# Substitutions in a minibinder against a probable cobyric acid synthase

The target was the GATase cobBQ-type domain of a probable cobyric acid synthase from *Thermoplasma acidophilum*.

Target sequence: GSKITIVRYPFMENYSDLDPLVYTSTGYNYVTAENASDLSDADLIVLPGSKNVFADLEYMRKNGIDKIIIENAGRAKILGICGGYQMLGQRITMGEISADGLGLLRAKTNYERTKTTRSVRYRVDNTLMSGTWEEGYEIHYGAVISLGGERMNETDKGPEGNVDANRLVFGTNIHGILANRSV

Starting minibinder, 71 residues: QTVEEQIDEYVEYYKKEFKQQVKILEKYRAEGDIDDEKFAKFIKVPEIMFELIMEDLEEAREEYEAEEAAQ

Co-folded model of the target and the binder:
């Protein structure tokens, strides 16, 4: 029985990425400022997408959620999807504005004019889910640039995502990752 | 549904999304959760994203029109 927590920040995206957790009776709960201590008991911490990563980073920092995530990074698995992946990196830049990420992944994000929307075939390391080839899709304007380290996925378009040195923190732009049937 | 109608739906959807962000940020400033400097910074996100999305939609319209003209 794994305890899964999902960080719910004010500008969280309402993607279907979380549907597998809802419909499979997998135990999960949302974490906000009121119950942030629940992150300390989690086996998996999920940072979902964000409509405003700068404001959501501020929310987390103001409420100490960032500190708790960082304190538990050596114990829990942590998965960032899209905006959540961006927040786990080193830095996010959008035009003239920027903010430091949580620094848990060797990546940085630059928002670019060209949006990426595509179907992708991928294979993920099975420490979080199955390593078989699956289909997913990417939708994002933020280009995440790897600064080194292991990549989370192999894709038909090349390596994708990031993994930390301890193989506990994962980041990806691939939507549908939690629906991977091999888990 | 025509391509033009689909684009209009996306424009309206993203306008509503960005109005919602502004409303939330105004509330946070009023409650003292963020100061004026942070408000000015965070409000730029929906502004920049709207510009990027509108440019993307215009490119899609041009691409569709070019395909139609080629037939």
């Amino acid at each position: 029985g794994s305890k899964i927590t999902i960080v719910r920040y004010p500008f969280m995206e309402n993607y279907s990425d979380l549907d597998p957790l809802v419909y499979t009776s997998t135990g999960y709960n949302y974490v906000t400022a009121e119950n942030a201590s629940d992150l300390s008991d989690a086996d998996l911490i999920v940072l979902p997408g964000s409509k405003n990563v700068f404001a959501d980073l501020e929310y987390m920092r103001k409420n100490g959620i960032d500190k708790i995530i960082i304190e538990n990074a050596g114990r829990a698995k942590i998965l960032g999807i899209c905006g959540g992946y961006q927040m786990l990196g080193q830095r996010i830049t959008m035009g003239e504005i920027s903010a430091d990420g949580l620094g848990l992944l060797r990546a940085k994000t630059n928002y670019e004019r060209t949006k990426t929307t595509r179907s992708v075939r991928y294979r993920v390391d099975n420490t979080l889910m199955s390593g078989t080839w699956e289909e997913g899709y990417e939708i994002h304007y933020g280009a995440v640039i790897s600064l080194g380290g292991e990549r989370m996925n192999e894709t038909d378009k090349g390596p994708e995502g990031n993994v930390d040195a301890n193989r506990l923190v994962f980041g990806t732009n691939i939507h549908g990752i939690l629906a991977n049937r091999s888990v | 549904q025509t391509v033009e109608e689909q684009i209009d739906e996306y424009v309206e959807y993203y306008k509503k999304e960005f109005k919602q962000q502004v409303k939330i940020l105004e509330k946070y400033r009023a409650e003292g959760d963020i100061d004026d400097e942070k408000f000015a910074k965070f409000i730029k996100v929906p502004e920049i994203m709207f510009e990027l999305i509108m440019e993307d939609l215009e490119e899609a319209r041009e691409e569709y029109e070019a395909e139609e003209a080629a037939q």

The target's site combined nonpolar and aromatic side chains, including Phe11, Phe54, Met94, Ile97 and Tyr141, with polar Asn52 and charged Lys51, Glu58 and Arg113. Binder helix 1 lay against target Phe11 and Lys51, while helix 2 covered most of the rest.

All structures and binding outcomes described here were computed rather than measured. Each design was made from, and compared with, the best one so far, called the incumbent.

## Design 1: E17N+K41H

Binder Glu17, in helix 1, formed a salt bridge with target Lys51. Binder Lys41, in helix 2, lay against target Ile97 and hydrogen-bonded to the backbone of target Ser98.

The design was predicted to bind worse and was dropped. Asn17 touched Lys51 without a salt bridge, and His41 only grazed Ile97. New polar links from binder Gln20 to target Lys51 and binder Asp33 to target Lys62 apparently did not compensate.

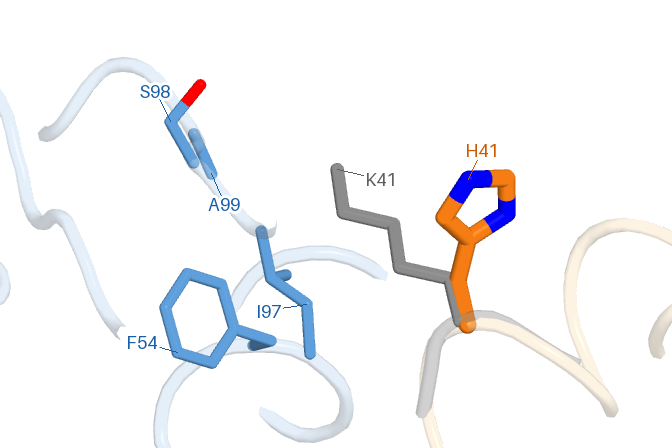
K41H beside target Ile97 and Ser98, with the old side chain gray, the new one orange and target residues blue. These views use one predicted model apiece and draw its polar contacts as dashes; the description keeps to bonds found in a majority of the models.

## Design 2: K44R+V45A

In binder helix 2, Lys44 only brushed target Ile97, while Val45 sat against target Asn52, Phe54 and Met94.

Predicted affinity rose, making this the incumbent. Arg44 rested on Ile97 and formed a salt bridge with target Glu96, while Ala45 still met Phe54 and Met94. Arginine's reach may have helped, as may alanine's small size and preference for helices, but neither was tested alone.

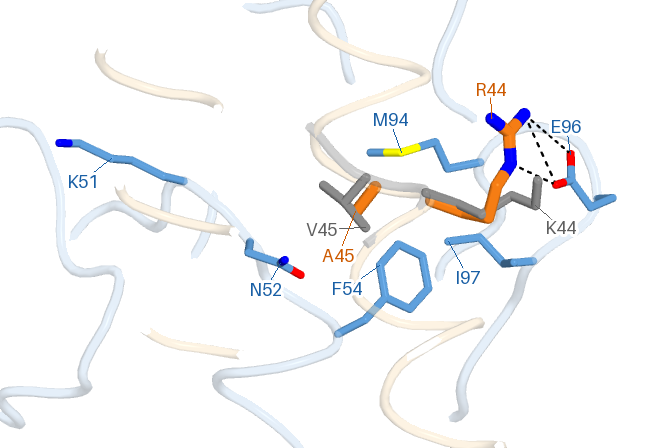
K44R+V45A among target Asn52, Phe54, Met94, Glu96 and Ile97.

## Design 3: E17A+I34K

Binder Glu17 paired with target Lys51, and Ile34, in the binder's loop, made marginal contact with target Glu58.

Predicted affinity fell sharply, and the incumbent stayed. Neither new residue held a steady target contact. Losing any polar link to Lys51 probably hurt, although replacing a nonpolar loop residue with lysine could also have unsettled the binder.

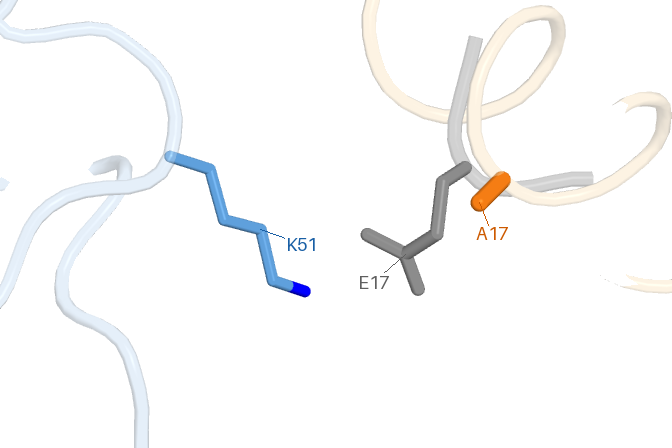
E17A shown with target Lys51.

## Design 4: E12A+D56S

Binder Glu12, in helix 1, had no lasting target contact. Binder Asp56, in helix 2, touched and hydrogen-bonded to target Tyr141.

The pair was predicted to be neutral and was not kept. Ala12 stayed clear of the target, Ser56 skimmed target Thr114 and Lys115, and binder Leu52 lost contact with Tyr141. The aspartate's hydrogen bond seemed dispensable.

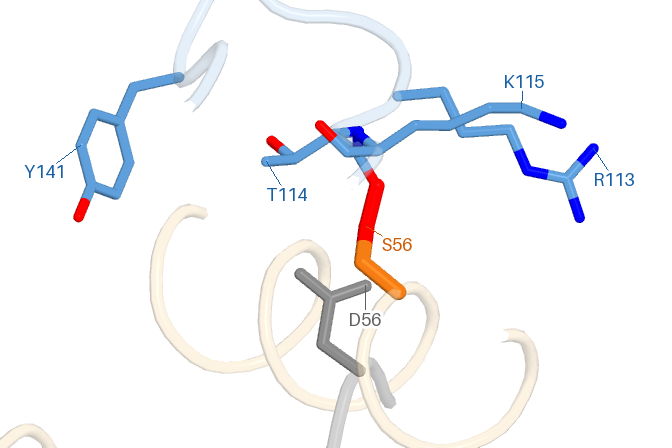
D56S near target Arg113, Thr114, Lys115 and Tyr141.

## Design 5: A45S+E55D

Along binder helix 2, Ala45 contacted target Phe54 and Met94, and Glu55 formed a salt bridge with target Arg113.

Predicted affinity was about the same, so the incumbent remained. Ser45 touched only Phe54, while Asp55 preserved the bridge. Keeping one residue small and the other acidic probably explained the tolerance.

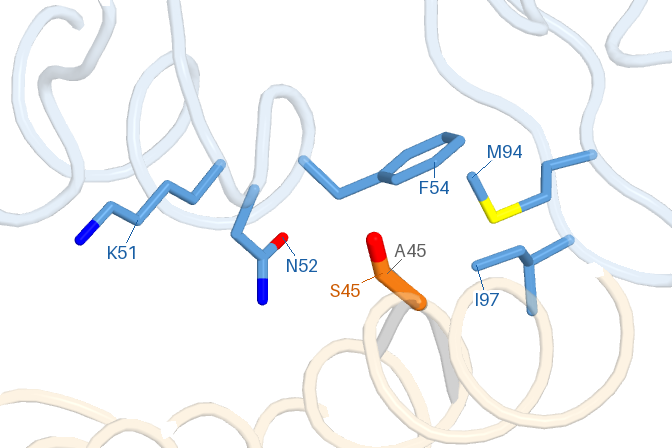
A45S shown with target Asn52, Phe54 and Met94.

## Design 6: Y28F+P46S

Binder Tyr28, in helix 1, leaned on target Pro10. Binder Pro46, within helix 2, scarcely reached target Asn52.

This design was predicted to bind better and became the incumbent. Phe28 kept the Pro10 contact, and Ser46 hydrogen-bonded to Asn52, which lost its bond to binder Gln21. Serine also restored the backbone NH that proline lacks, plausibly steadying the helix, though a contribution from Phe28 could not be excluded.

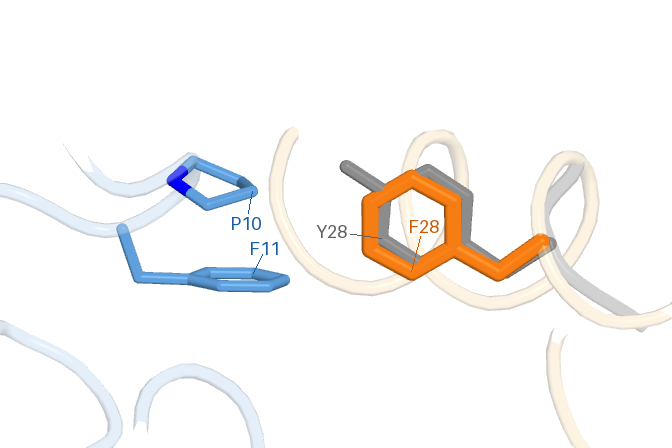
Y28F beside target Pro10 and Phe11.

## Design 7: Q21R

Gln21, in binder helix 1, lay against target Phe11.

The substitution was predicted to be strongly deleterious and was discarded. Yet Arg21 retained Phe11, touched target Lys51 and hydrogen-bonded to its backbone, so the contacts alone did not explain the result. Placing a bulky positive group near that lysine may have been costly.

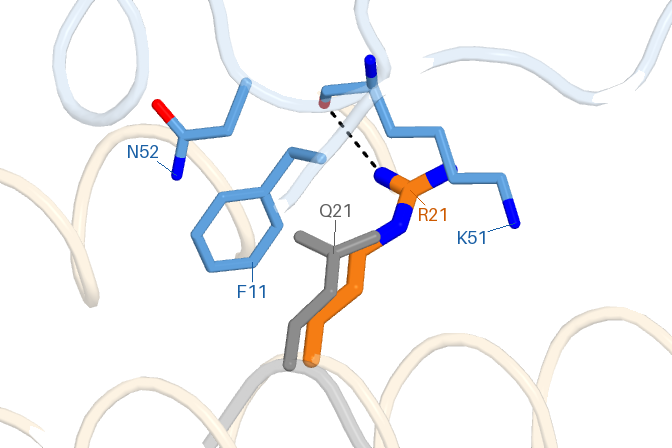
Q21R with target Phe11, Lys51 and Asn52.

## Design 8: E17Q+I53E

Binder Glu17 held its salt bridge to target Lys51, and binder Ile53, in helix 2, contacted target Tyr141.

With predicted affinity essentially unchanged, neither substitution was adopted. Gln17 hydrogen-bonded to Lys51, suggesting that an uncharged polar link could replace the bridge. Glu53 still touched Tyr141, although binder Asp56 lost its hydrogen bond there.

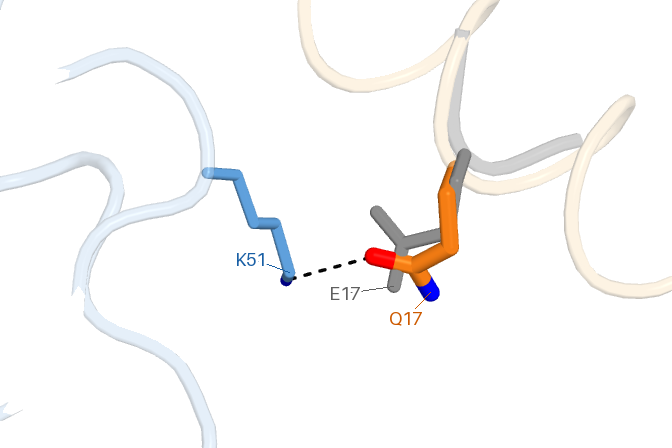
E17Q alongside target Lys51.

## Design 9: L52W

Leu52, in binder helix 2, rested against target Arg113 and Tyr141.

This substitution was predicted to be beneficial and joined the incumbent. Trp52 kept both contacts and extended to target Tyr111 and Glu112, while binder Asp56 and Glu59 formed salt bridges with Arg113. The broad indole ring probably covered this surface more fully than leucine could.

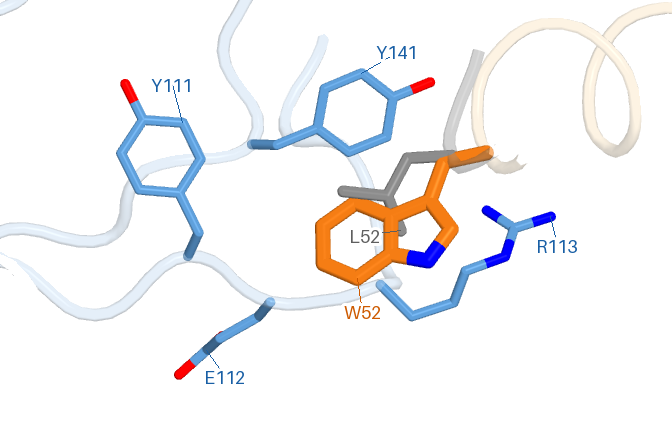
L52W against target Tyr111, Glu112, Arg113 and Tyr141.

## Design 10: M49V+I53V

In binder helix 2, Met49 reached target Met94, Tyr111 and Tyr141, the last of which also met binder Ile53.

The design was predicted to bind about as well, leaving the incumbent in place. Both valines touched only Tyr141. Shorter nonpolar side chains apparently sufficed, perhaps because binder Trp52 also covered Tyr111.

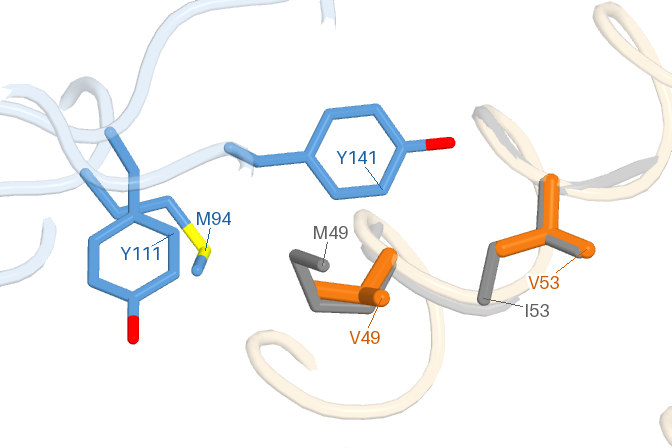
M49V+I53V with target Met94, Tyr111 and Tyr141.

## Design 11: R44K+E55R

By this stage binder Arg44 contacted only target Ile97. Binder Glu55 lay against target Arg113 in a salt bridge.

The combination was predicted to be neutral and was set aside. Lys44 kept the Ile97 contact, while Arg55 touched Arg113, bringing like charges together. The contacts did not explain why this reversal was tolerated, though binder Asp56 and Glu59 may have buffered it.

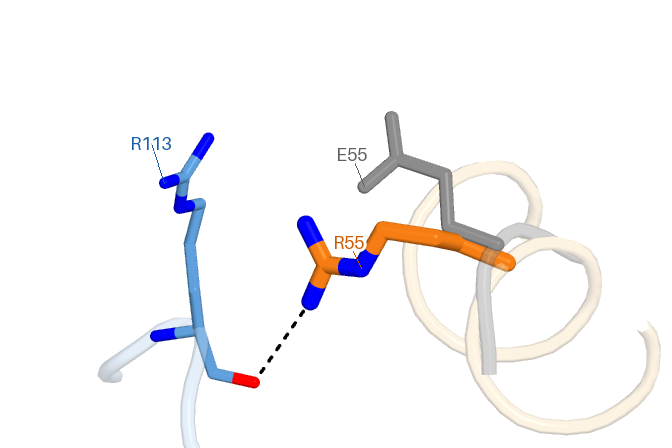
E55R next to target Arg113.

## Design 12: F42W

Phe42, in binder helix 2, nestled against target Phe54, Ala55 and Glu58, with its backbone hydrogen-bonded to target Asn52.

Predicted affinity decreased, so phenylalanine stayed. Trp42 exchanged Glu58 for target Ile97, and binder Lys41 lost its hold on target Ile97 and Ser98. The larger ring probably displaced that neighbor, outweighing contacts gained by binder Phe28 and Ile34.

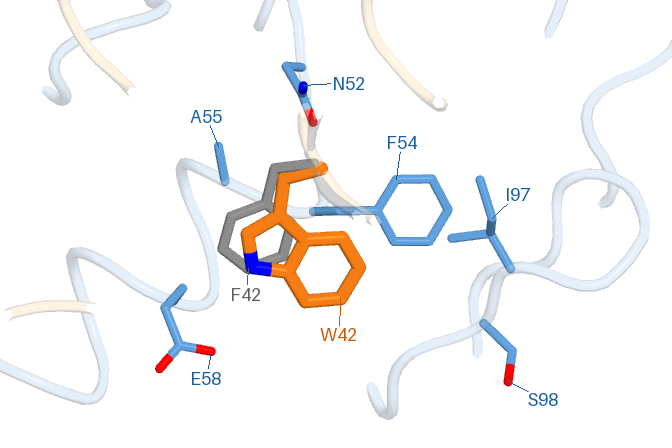
F42W among target Phe54, Ala55, Glu58, Ile97 and Ser98.

## Design 13: S46N+D56K

Binder Ser46 hydrogen-bonded to target Asn52. Binder Asp56 had a salt bridge to target Arg113 and a hydrogen bond to target Tyr141.

Together these substitutions were predicted to be deleterious, and neither was retained. Asn46 hardly met Asn52, and Lys56 put positive charge near Arg113. Since serine had been tolerated at binder position 56, repulsion or the lost Asn52 bond seemed likelier causes than the lost Tyr141 bond.

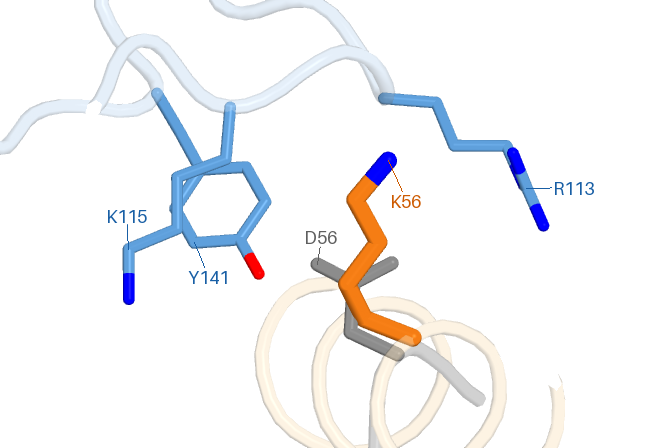
D56K near target Arg113, Lys115 and Tyr141.

## Design 14: F28K

Binder Phe28 sat against target Pro10.

Predicted affinity held roughly steady, and the incumbent was kept. Lys28 also contacted Pro10, presumably through its hydrocarbon stem, so an aromatic ring appeared unnecessary.

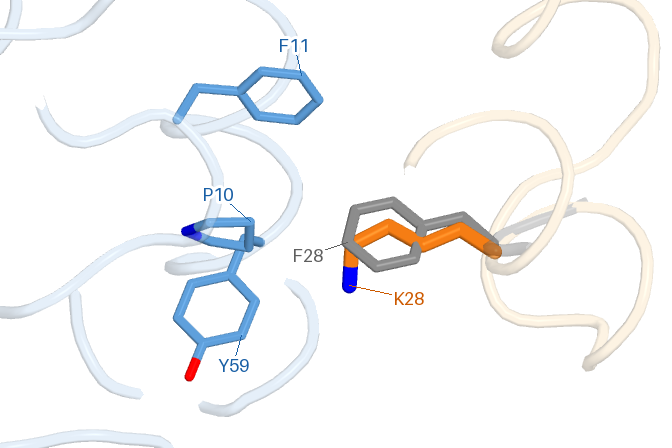
F28K with target Pro10, Phe11 and Tyr59.

## Design 15: K38L+W52N

In binder helix 2, Lys38 formed a salt bridge with target Glu58, and Trp52 spanned target Tyr111, Glu112, Arg113 and Tyr141.

Predicted to bind worse, this design was not carried forward. Leu38 touched Glu58 without pairing its charge, and binder Asn52 reached only Tyr141. Either the missing bridge or the shrunken contact surface could have been responsible.

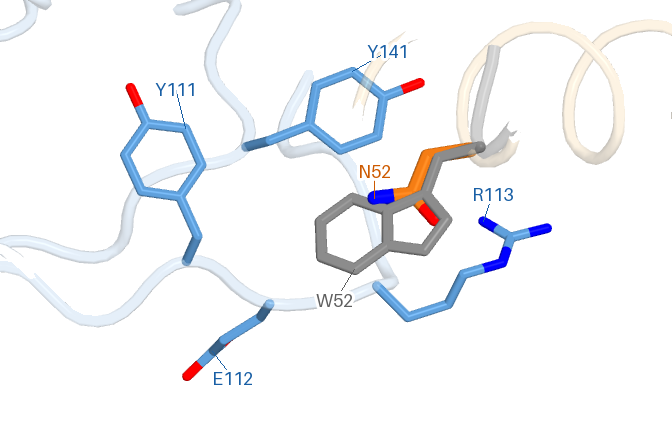
W52N shown with target Tyr111, Glu112, Arg113 and Tyr141.

## Design 16: E17D+Q20D

On binder helix 1, Glu17 paired with target Lys51, whereas Gln20 had no persistent target contact.

The substitutions were predicted to be neutral, and the incumbent stood. Asp17 maintained the salt bridge and Asp20 remained unengaged, suggesting that a shorter acid served Lys51 adequately.

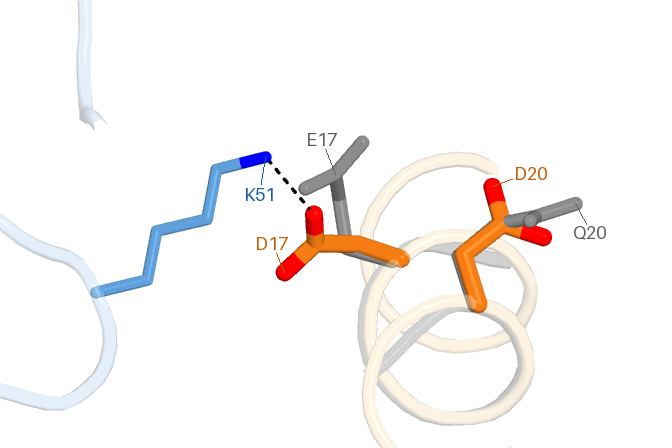
E17D+Q20D shown with target Lys51.

## The best design

Design 9, carrying Y28F+K44R+V45A+P46S+L52W, was best overall. It was predicted to bind far better than the starting minibinder, and its interface was modeled with confidence.

Its sequence: QTVEEQIDEYVEYYKKEFKQQVKILEKFRAEGDIDDEKFAKFIRASEIMFEWIMEDLEEAREEYEAEEAAQ

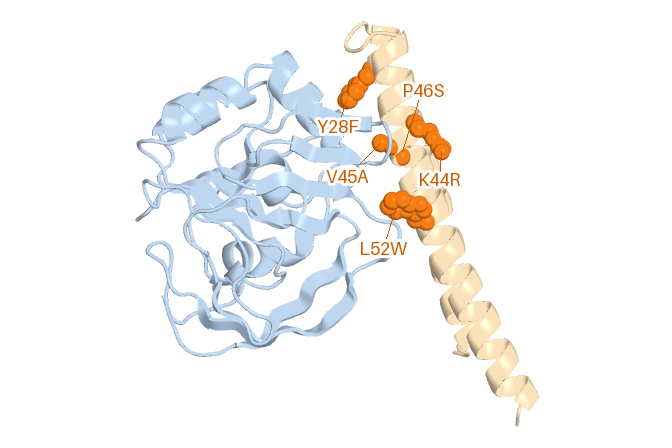
The whole complex, with the target pale blue, the binder pale orange and side chains that differ from the start as orange spheres.

## What this target wants from a binder

The predictions favored a nonpolar face on binder helix 2, with Phe42 against target Phe54 and Ala55, a small residue at 45, and Trp52 across target Tyr111, Arg113 and Tyr141. Binder Ile48 and Met49 covered target Met94, though valine was tolerated at 49. On binder helix 1, Gln21, Ile24 and Leu25 met target Phe11. Binder positions 28 and 53 accepted varied chemistry.

Around that core, the favored binder offered an acid or glutamine at 17 to target Lys51, Lys38 to target Glu58, Lys41 and a long basic residue at 44 to target Ile97, Ser46 to target Asn52, and acids to target Arg113. Most of these preferences came from paired substitutions and remained tentative.

The clearest things to avoid were arginine at binder position 21 and tryptophan at 42, both of which added contacts yet lowered predicted affinity. Paired substitutions also argued against losing the polar link at 17, placing lysine at 56, or shrinking Trp52.